Designing a nanobody against an Imm33 domain protein

A proline on a helix, with an aspartate just before it, marks the binding site on this Imm33 domain-containing immunity protein from Actinomycetaceae. Around it, nonpolar side chains mingle with charged ones, most of them acidic. Every structure and binding outcome described here comes from prediction, and none has been measured.

Target sequence: MADTQSPEIPEFIPKSGACLVTNTILSGEGRLKWCVREESARPEDNGWRFFSHIDTDEYLADPSNFTVISFNHAIRIEPAVMGLYDLPVGTDVQLVVDEKGRRFMDNETGDVVIGPSSDGDSPEDTHED

Starting nanobody: EVQLVESGGGLVQPGGSLRLSCAASGYTDDDTSMGWYRQAPGKGREFVAAIYWGGRAFYADSVKGRFTISRDNSKNTVYLQMNSLRAEDTAVYYCAAMVYFKDMSRYWGQGTQVTVSS

In silico complex, binder last:
């Protein structure tokens, strides 16, 4: 009973532009892991670049290993990406997936930028603050 | 058309240093990164280092900690600082321009010889 029809790409964010993704993400061989936002090169380019957990520096240095896709397509692949859309040029984060869920951590500082690391451990203490 | 001209190669003793330069002309887009590849006699061309237009750098494992790539956008020039050179670094070093949106291609310079010999 398997249906082979490809799903449509929903418009999660209207007019969100295009981004670069490595081909290992598109093939499913790698999982989306590293996310950077660079200055836009062309009008349609929103500046986002997505790399998989298996991509080596050599792989990333070869433009033939990338594909231009819509940002909505990237959200379809990894829904957590939706939260990145408004982050500024210069953002350099990695996706961490663990028992607390999905979060993005800044690669330079190690801080959580998006996600659940700084909440939820406010136990009911007698502290008045 | 992008044209790339390397300079700075030469003969150096093991443990020495060299700085390669690559001047680009015909550069037209911000989506171009630049890098260095090398080819030893009888071997295939090997990735060395690349730097994106935003300054992010990538390195082959064999050169991490010894080589540093940098870029001067005002001069359309990329540099490779090579320290702690070893005999295995002997090769022709090629500058490359990598275009991501326009045609997803690499363009090559003519190469400059680096020889590490005691």
């Amino acid at each position: 009973m398997a249906d082979t029809q490809s799903p449509e790409i929903p418009e999660f964010i209207p007019k969100s532009g295009a981004c670069l993704v490595t081909n290992t993400i598109l093939s499913g061989e790698g999982r989306l892991k590293w996310c950077v936002r660079e200055e836009s090169a062309r009008p349609e380019d929103n500046g986002w670049r997505f790399f998989s957990h298996i991509d080596t520096d050599e792989y990333l240095a070869d433009p033939s290993n990338f594909t231009v896709i819509s940002f909505n397509h990237a959200i379809r692949i990894e829904p957590a990406v939706m939260g990145l859309y408004d982050l500024p040029v210069g953002t350099d984060v990695q996706l961490v997936v663990d028992e607390k869920g999905r979060r993005f951590m800044d690669n330079e500082t190690g801080d959580v930028v998006i996600g659940p690391s700084s909440d939820g451990d406010s136990p009911e203490d007698t502290h008045e603050d | 058309e992008v044209q790339l001209v390397e300079s700075g190669g030469g003969l150096v003793q093991p443990g020495g240093s060299l700085r390669l330069s690559c001047a680009a002309s015909g550069y037209t887009d911000d989506d171009t990164s630049m890098g260095w590849y090398r080819q030893a006699p009888g071997k295939g061309r090997e990735f060395v280092a690349a730097i994106y237009w935003g300054g992010r750098a990538f390195y082959a494992d064999s050169v991490k900690g010894r080589f540093t790539i940098s870029r001067d956008n005002s001069k359309n020039t990329v540099y490779l600082q090579m320290n702690s050179l070893r005999a295995e670094d002997t090769a022709v070093y090629y500058c490359a321009a990598m275009v991501y949106f326009k045609d997803m291609s690499r363009y090559w310079g003519q190469g400059t010889q680096v020889t590490v010999s005691s």

Residues are numbered sequentially along each chain, not by an antibody scheme. The nanobody's three binding loops are CDR1, CDR2 and CDR3, and each change is made to the best design so far, initially the starting one.

1. Problem: What does M104L, in the binder's CDR3, do to binding? Solution: It is predicted to diminish binding greatly. Met104 lies against the target's Pro63 and Phe66, whereas the leucine design has no reliable placement on the target. Both side chains are nonpolar, but methionine is unbranched and flexible, so it may settle against the two rings in a way that forked leucine cannot. Met104 stays.

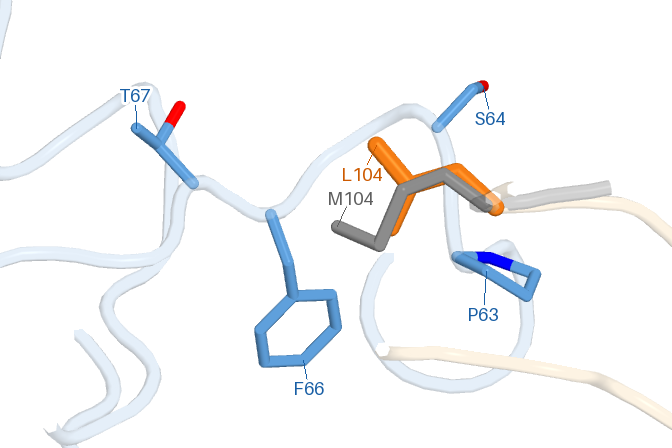
M104L beside the target's Pro63, Ser64, Phe66 and Thr67, with the old side chain in gray, the new one in orange and target residues in blue. Dashes in these pictures mark polar contacts in a single prediction; some don't hold up in repeat predictions, and the text doesn't count them.

2. Problem: How does the design fare with F58I in CDR2? Solution: The modelled interaction gets much weaker. The binder's Phe58 rests on the target's Trp34, Asp57 and Leu60, and with isoleucine the prediction finds no convincing complex. Isoleucine branches right next to the backbone, which may put bulk in an awkward place for this surface. The change is dropped.

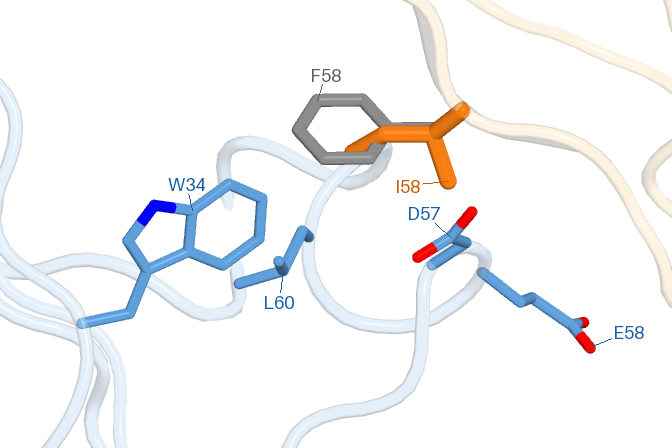
F58I laid onto the earlier design's pose, near the target's Trp34, Asp57, Glu58 and Leu60.

3. Problem: What follows from S105D, which adds a negative charge to CDR3? Solution: Predicted binding falls sharply. The binder's Ser105 only grazes the target's Pro63, yet the aspartate design yields no trustworthy arrangement. So slight a contact does not explain the loss, though an extra acid might be unwelcome near an acidic site or might disturb the loop. Ser105 remains.

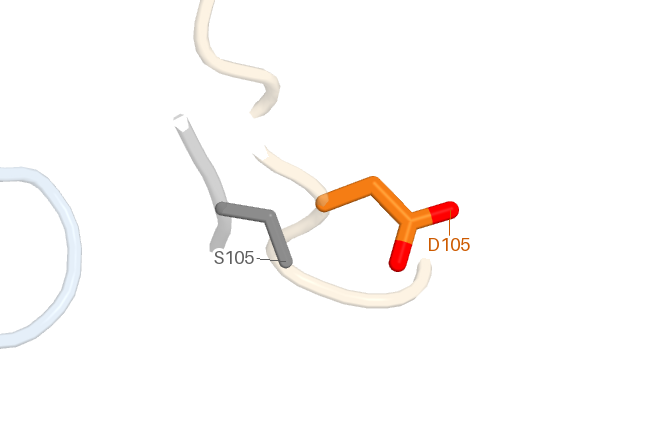
S105D, with no target residue close enough to be drawn.

4. Problem: Y100W exchanges one aromatic residue in CDR3 for another; what is the effect? Solution: It is predicted to boost binding. The binder's Tyr100 sits against the target's Leu20, Pro63 and Phe66 and hydrogen-bonds to the backbone of Leu60. Tryptophan keeps the three nonpolar contacts and adds one with Asp62, but gives up the hydrogen bond, while the neighboring Phe101 loses touch with the target's Arg49. The broader double ring probably covers the nonpolar patch well enough to outweigh those losses. This becomes the best design so far, and Trp100 is carried forward.

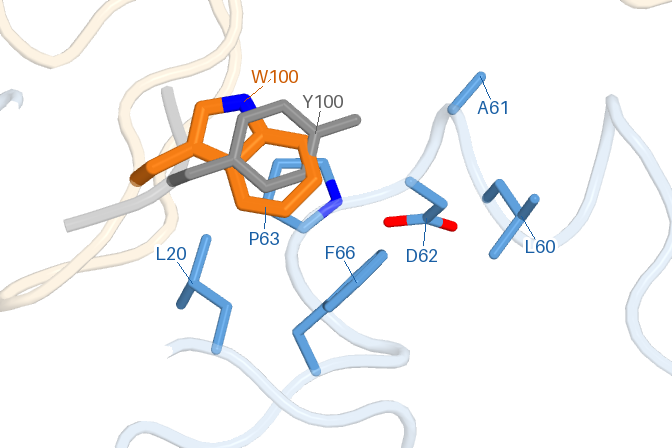
Y100W among the target's Leu20, Leu60, Ala61, Asp62, Pro63 and Phe66.

5. Problem: What happens when R106Y is made in CDR3? Solution: The modelled interaction becomes far weaker. The binder's Arg106 forms a salt bridge with the target's Asp62, and the tyrosine design cannot be placed with confidence. Tyrosine can donate a hydrogen bond but has no positive charge, so the charge pairing is likely what matters. Arg106 is retained.

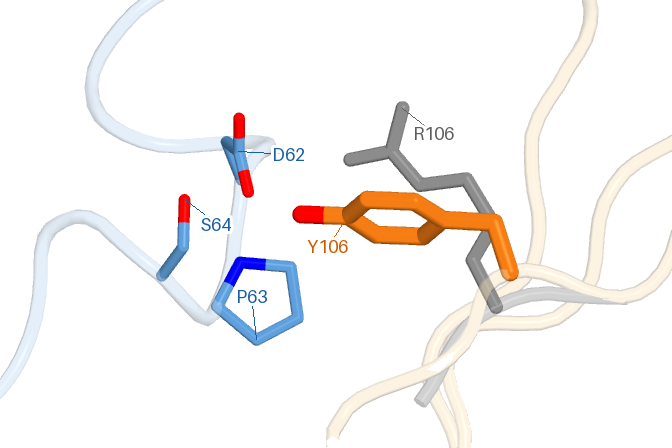
R106Y overlaid on the earlier design's pose, next to the target's Asp62, Pro63 and Ser64.

6. Problem: How does M104V affect the design that carries Trp100? Solution: It is expected to diminish binding substantially. Here the binder's Met104 contacts the target's Pro63, and with valine no dependable binding mode emerges. Valine is shorter than leucine but also branched, and its similar result suggests that the position needs methionine's reach and flexibility. Met104 is kept.

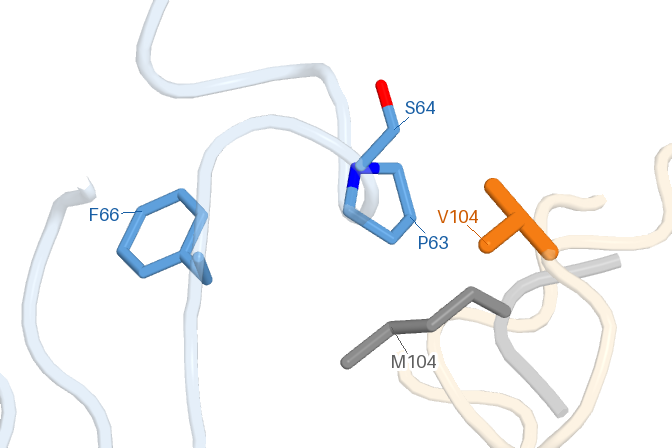
M104V set onto the earlier design's pose, by the target's Pro63, Ser64 and Phe66.

7. Problem: What comes of F58M in CDR2? Solution: The modelled interaction weakens greatly. In the best design so far, the binder's Phe58 leans on the target's Asp57 and Leu60, but the methionine design settles into no clear position. A slender, mobile chain may offer too little defined shape here. With isoleucine also faring poorly, nonpolar character alone seems insufficient, and Phe58 stays for this round.

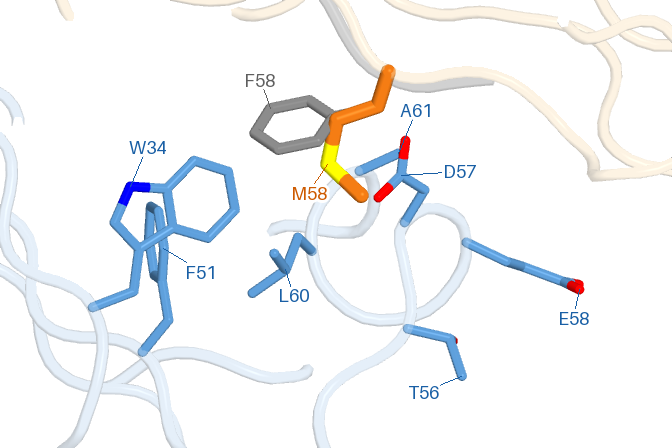
F58M laid onto the earlier design's pose, with target residues including Trp34, Phe51, Asp57, Leu60 and Ala61.

8. Problem: What does D30Y, in CDR1, mean for binding? Solution: A large drop in binding is predicted. The binder's Asp30 touches the target's Ala41, and with tyrosine there is no credible model of the complex. The ring might crowd this edge of the interface, or the loop might depend on the aspartate for its shape; the contacts cannot distinguish the two. Asp30 remains.

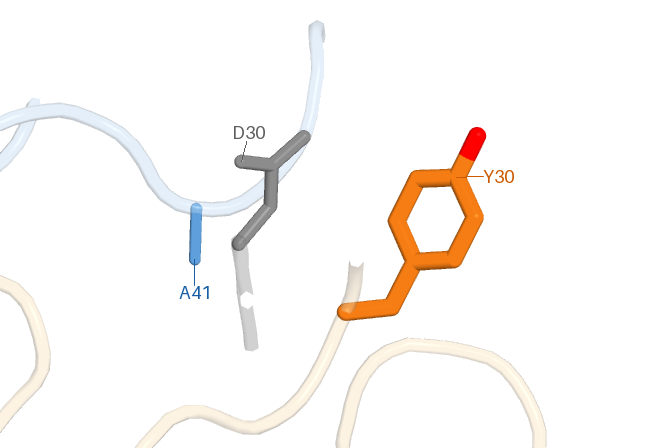
D30Y overlaid on the earlier design's pose, beside the target's Ala41.

9. Problem: How does the design respond to F101G in CDR3? Solution: The change is predicted to diminish binding severely. The binder's Phe101 spans the target's Leu20, Ala41, Arg42, Asp45 and Val68, whereas glycine makes no lasting contact and the nanobody shifts. Its Tyr52 and Phe58 now meet the target's Ala61, and its Arg56 meets Phe51. However, Tyr52 leaves the target's Glu38, Trp100 leaves Asp62, and Trp53 loses its hydrogen bond to the backbone of Glu39. The ring appears to anchor the whole arrangement, and it is kept.

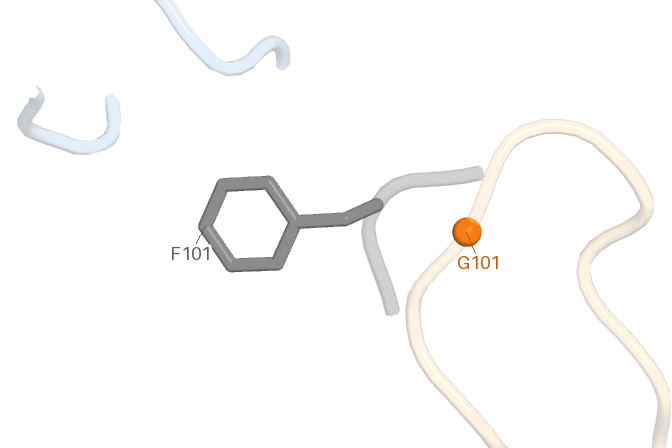
F101G with the old binder laid onto the new pose, and no target residue near enough to be drawn.

10. Problem: What results from F101M at the same position? Solution: The modelled interaction gets much weaker. Methionine still reaches the target's Leu20 and Arg42 but misses Ala41, Asp45 and Val68. The binder's Trp53 rests against Glu39 in place of its backbone hydrogen bond, and the contacts of Tyr52 with Glu38 and Trp100 with Asp62 disappear. A thin chain apparently cannot fill the space that a flat ring occupies, so Phe101 stays.

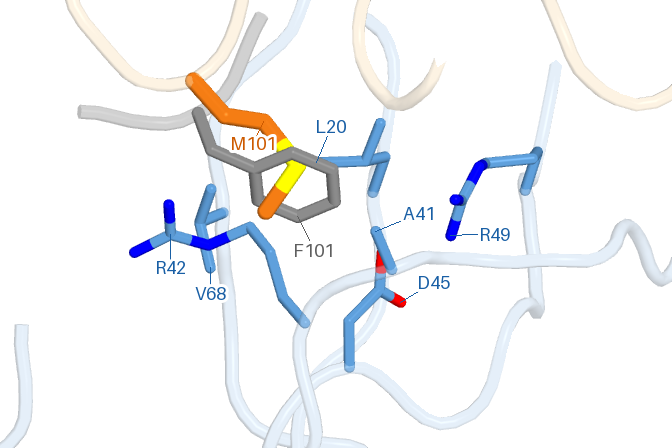
F101M amid the target's Leu20, Ala41, Arg42, Asp45, Arg49 and Val68.

11. Problem: What is the outcome of M98L in CDR3? Solution: It is predicted to diminish binding markedly. Leucine touches the target's Pro63 just as methionine does, so the direct contact does not account for the result. Elsewhere, the binder's Trp53 parts from the target's Ala41 and its Trp100 from Asp62, hinting that the branched side chain nudges the loops out of position. Met98 is retained.

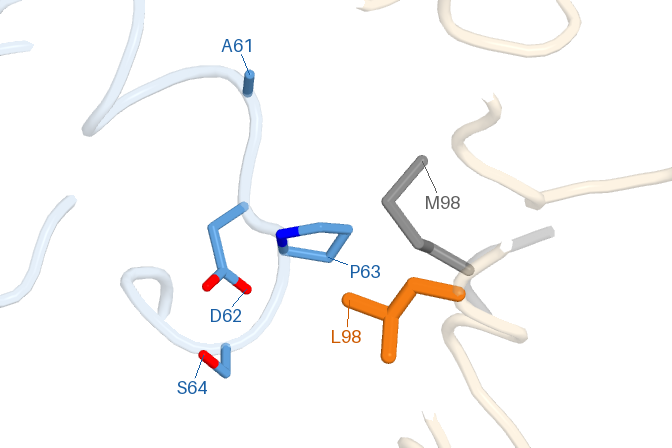
M98L near the target's Ala61, Asp62, Pro63 and Ser64.

12. Problem: How does the design fare with F58L in CDR2? Solution: The modelled interaction gets stronger. Leucine preserves phenylalanine's contacts with the target's Asp57 and Leu60 and adds Ala61, while the binder's Arg56 comes to rest on the target's Phe51. The gain comes despite the loss of two salt bridges, from the binder's Arg56 to Asp92 and its Lys64 to Asp57, and of Tyr52's contact with Glu38. Unlike isoleucine or methionine, leucine forks at the same carbon as phenylalanine, so it may keep that fit while letting the helix sit closer. Leu58 joins Trp100 in the best design so far.

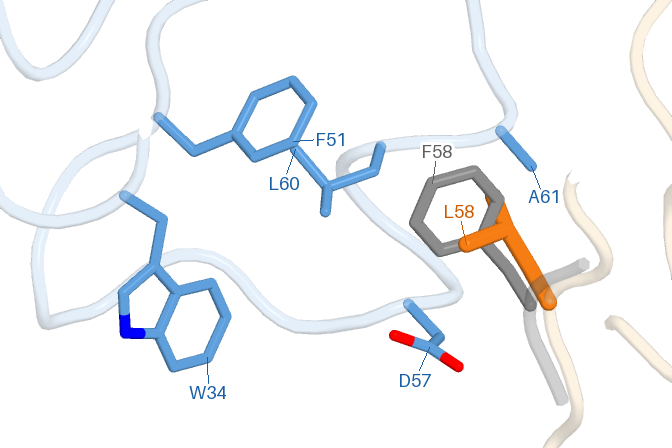
F58L against the target's Trp34, Phe51, Asp57, Leu60 and Ala61.

13. Problem: What does M104L do with Leu58 and Trp100 both in place? Solution: Predicted binding drops steeply. The binder's Met104 lies on the target's Pro63 and Phe66, and leucine again leaves the complex unresolved. The preference for methionine thus persists across different backgrounds, which points to a local requirement of shape. The change is not kept.

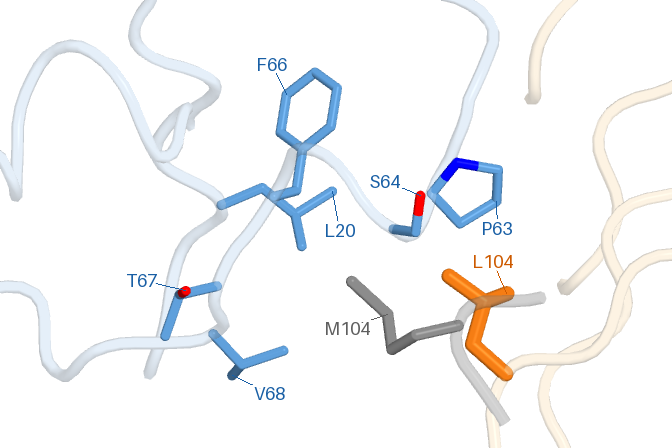
M104L laid onto the earlier design's pose, with target residues including Leu20, Pro63, Phe66 and Val68.

14. Problem: What is the effect of G54S in CDR2? Solution: The modelled interaction becomes far weaker. The binder's Gly54 has no consistent contact with the target, yet serine leaves the nanobody without a reliable placement. Contacts offer no explanation, but glycine can adopt backbone angles that other residues resist, and the turn holding Trp53 may need that freedom. Gly54 stays.

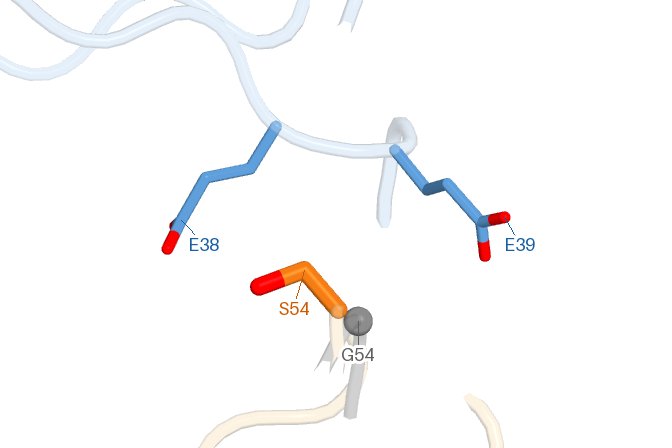
G54S set onto the earlier design's pose, near the target's Glu38 and Glu39.

15. Problem: K102E reverses a charge in CDR3; what follows? Solution: It is predicted to diminish binding greatly. The binder's Lys102 lies close to the target's Arg42, also positive, so glutamate might seem a natural partner, yet no convincing complex forms in the prediction. That local pairing does not explain the outcome. Possibly the many acidic residues on the target count for more than one arginine does. Lys102 remains.

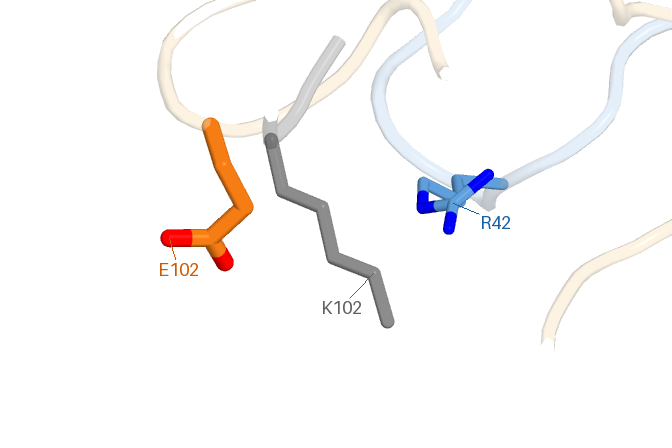
K102E beside the target's Arg42.

16. Problem: What does F101G do in the design carrying Leu58 and Trp100? Solution: The modelled interaction gets much weaker. The binder's Phe101 still covers the target's Leu20, Ala41, Arg42, Asp45 and Val68, and this time the glycine design has no dependable position at all. Leu58 evidently cannot make up for the missing ring, and Phe101 is kept.

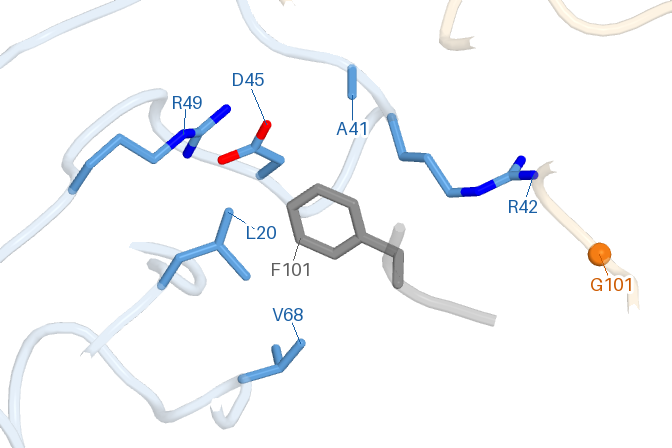
F101G overlaid on the earlier design's pose, among the target's Leu20, Ala41, Arg42, Asp45, Arg49 and Val68.

The best design overall is design 12, which carries F58L/Y100W. It is predicted to bind far more strongly than the starting nanobody, and its interface is modelled with confidence.

Final sequence: EVQLVESGGGLVQPGGSLRLSCAASGYTDDDTSMGWYRQAPGKGREFVAAIYWGGRALYADSVKGRFTISRDNSKNTVYLQMNSLRAEDTAVYYCAAMVWFKDMSRYWGQGTQVTVSS

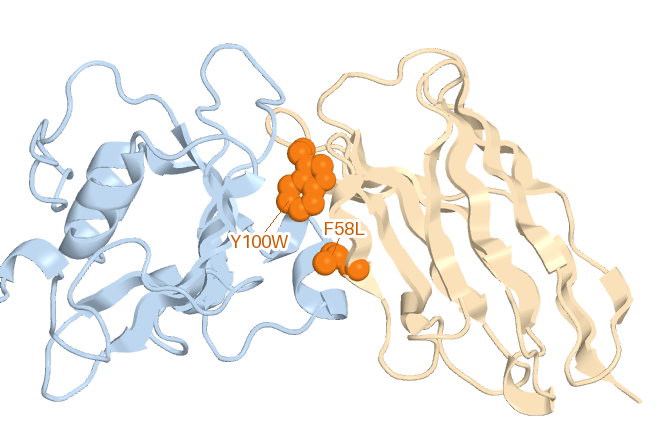
The whole final complex, with the target in pale blue, the binder in pale orange and the side chains that differ from the start as orange spheres.

For this target, the predictions favor two aromatic anchors in the binder's CDR3: tryptophan at 100, over the target's Leu20, Pro63 and Phe66, and phenylalanine at 101, reaching from Leu20 and Val68 to Ala41, Arg42 and Asp45. Flexible methionines at 98 and 104 suit the target's Pro63, and arginine at 106 pairs with Asp62. In CDR2, leucine at 58 is the best fit tried for the helix bearing Asp57, Leu60 and Ala61.

The final model also has supporting contacts from positions that were never varied. The binder's Asp31 and Arg56 form salt bridges with the target's Arg42 and Glu38, its Tyr52, Trp53 and Tyr59 make hydrogen bonds to Leu60, Glu39 and Asp57 respectively, and its framework Phe47 rests on the same helix as Leu58.

The predictions argue against shrinking Phe101, putting branched side chains at 98 or 104, using isoleucine or methionine at 58, removing the charge at 106, and adding acids at 102 or 105. They also favor leaving Asp30 and Gly54 alone, although those residues make little or no contact with the target.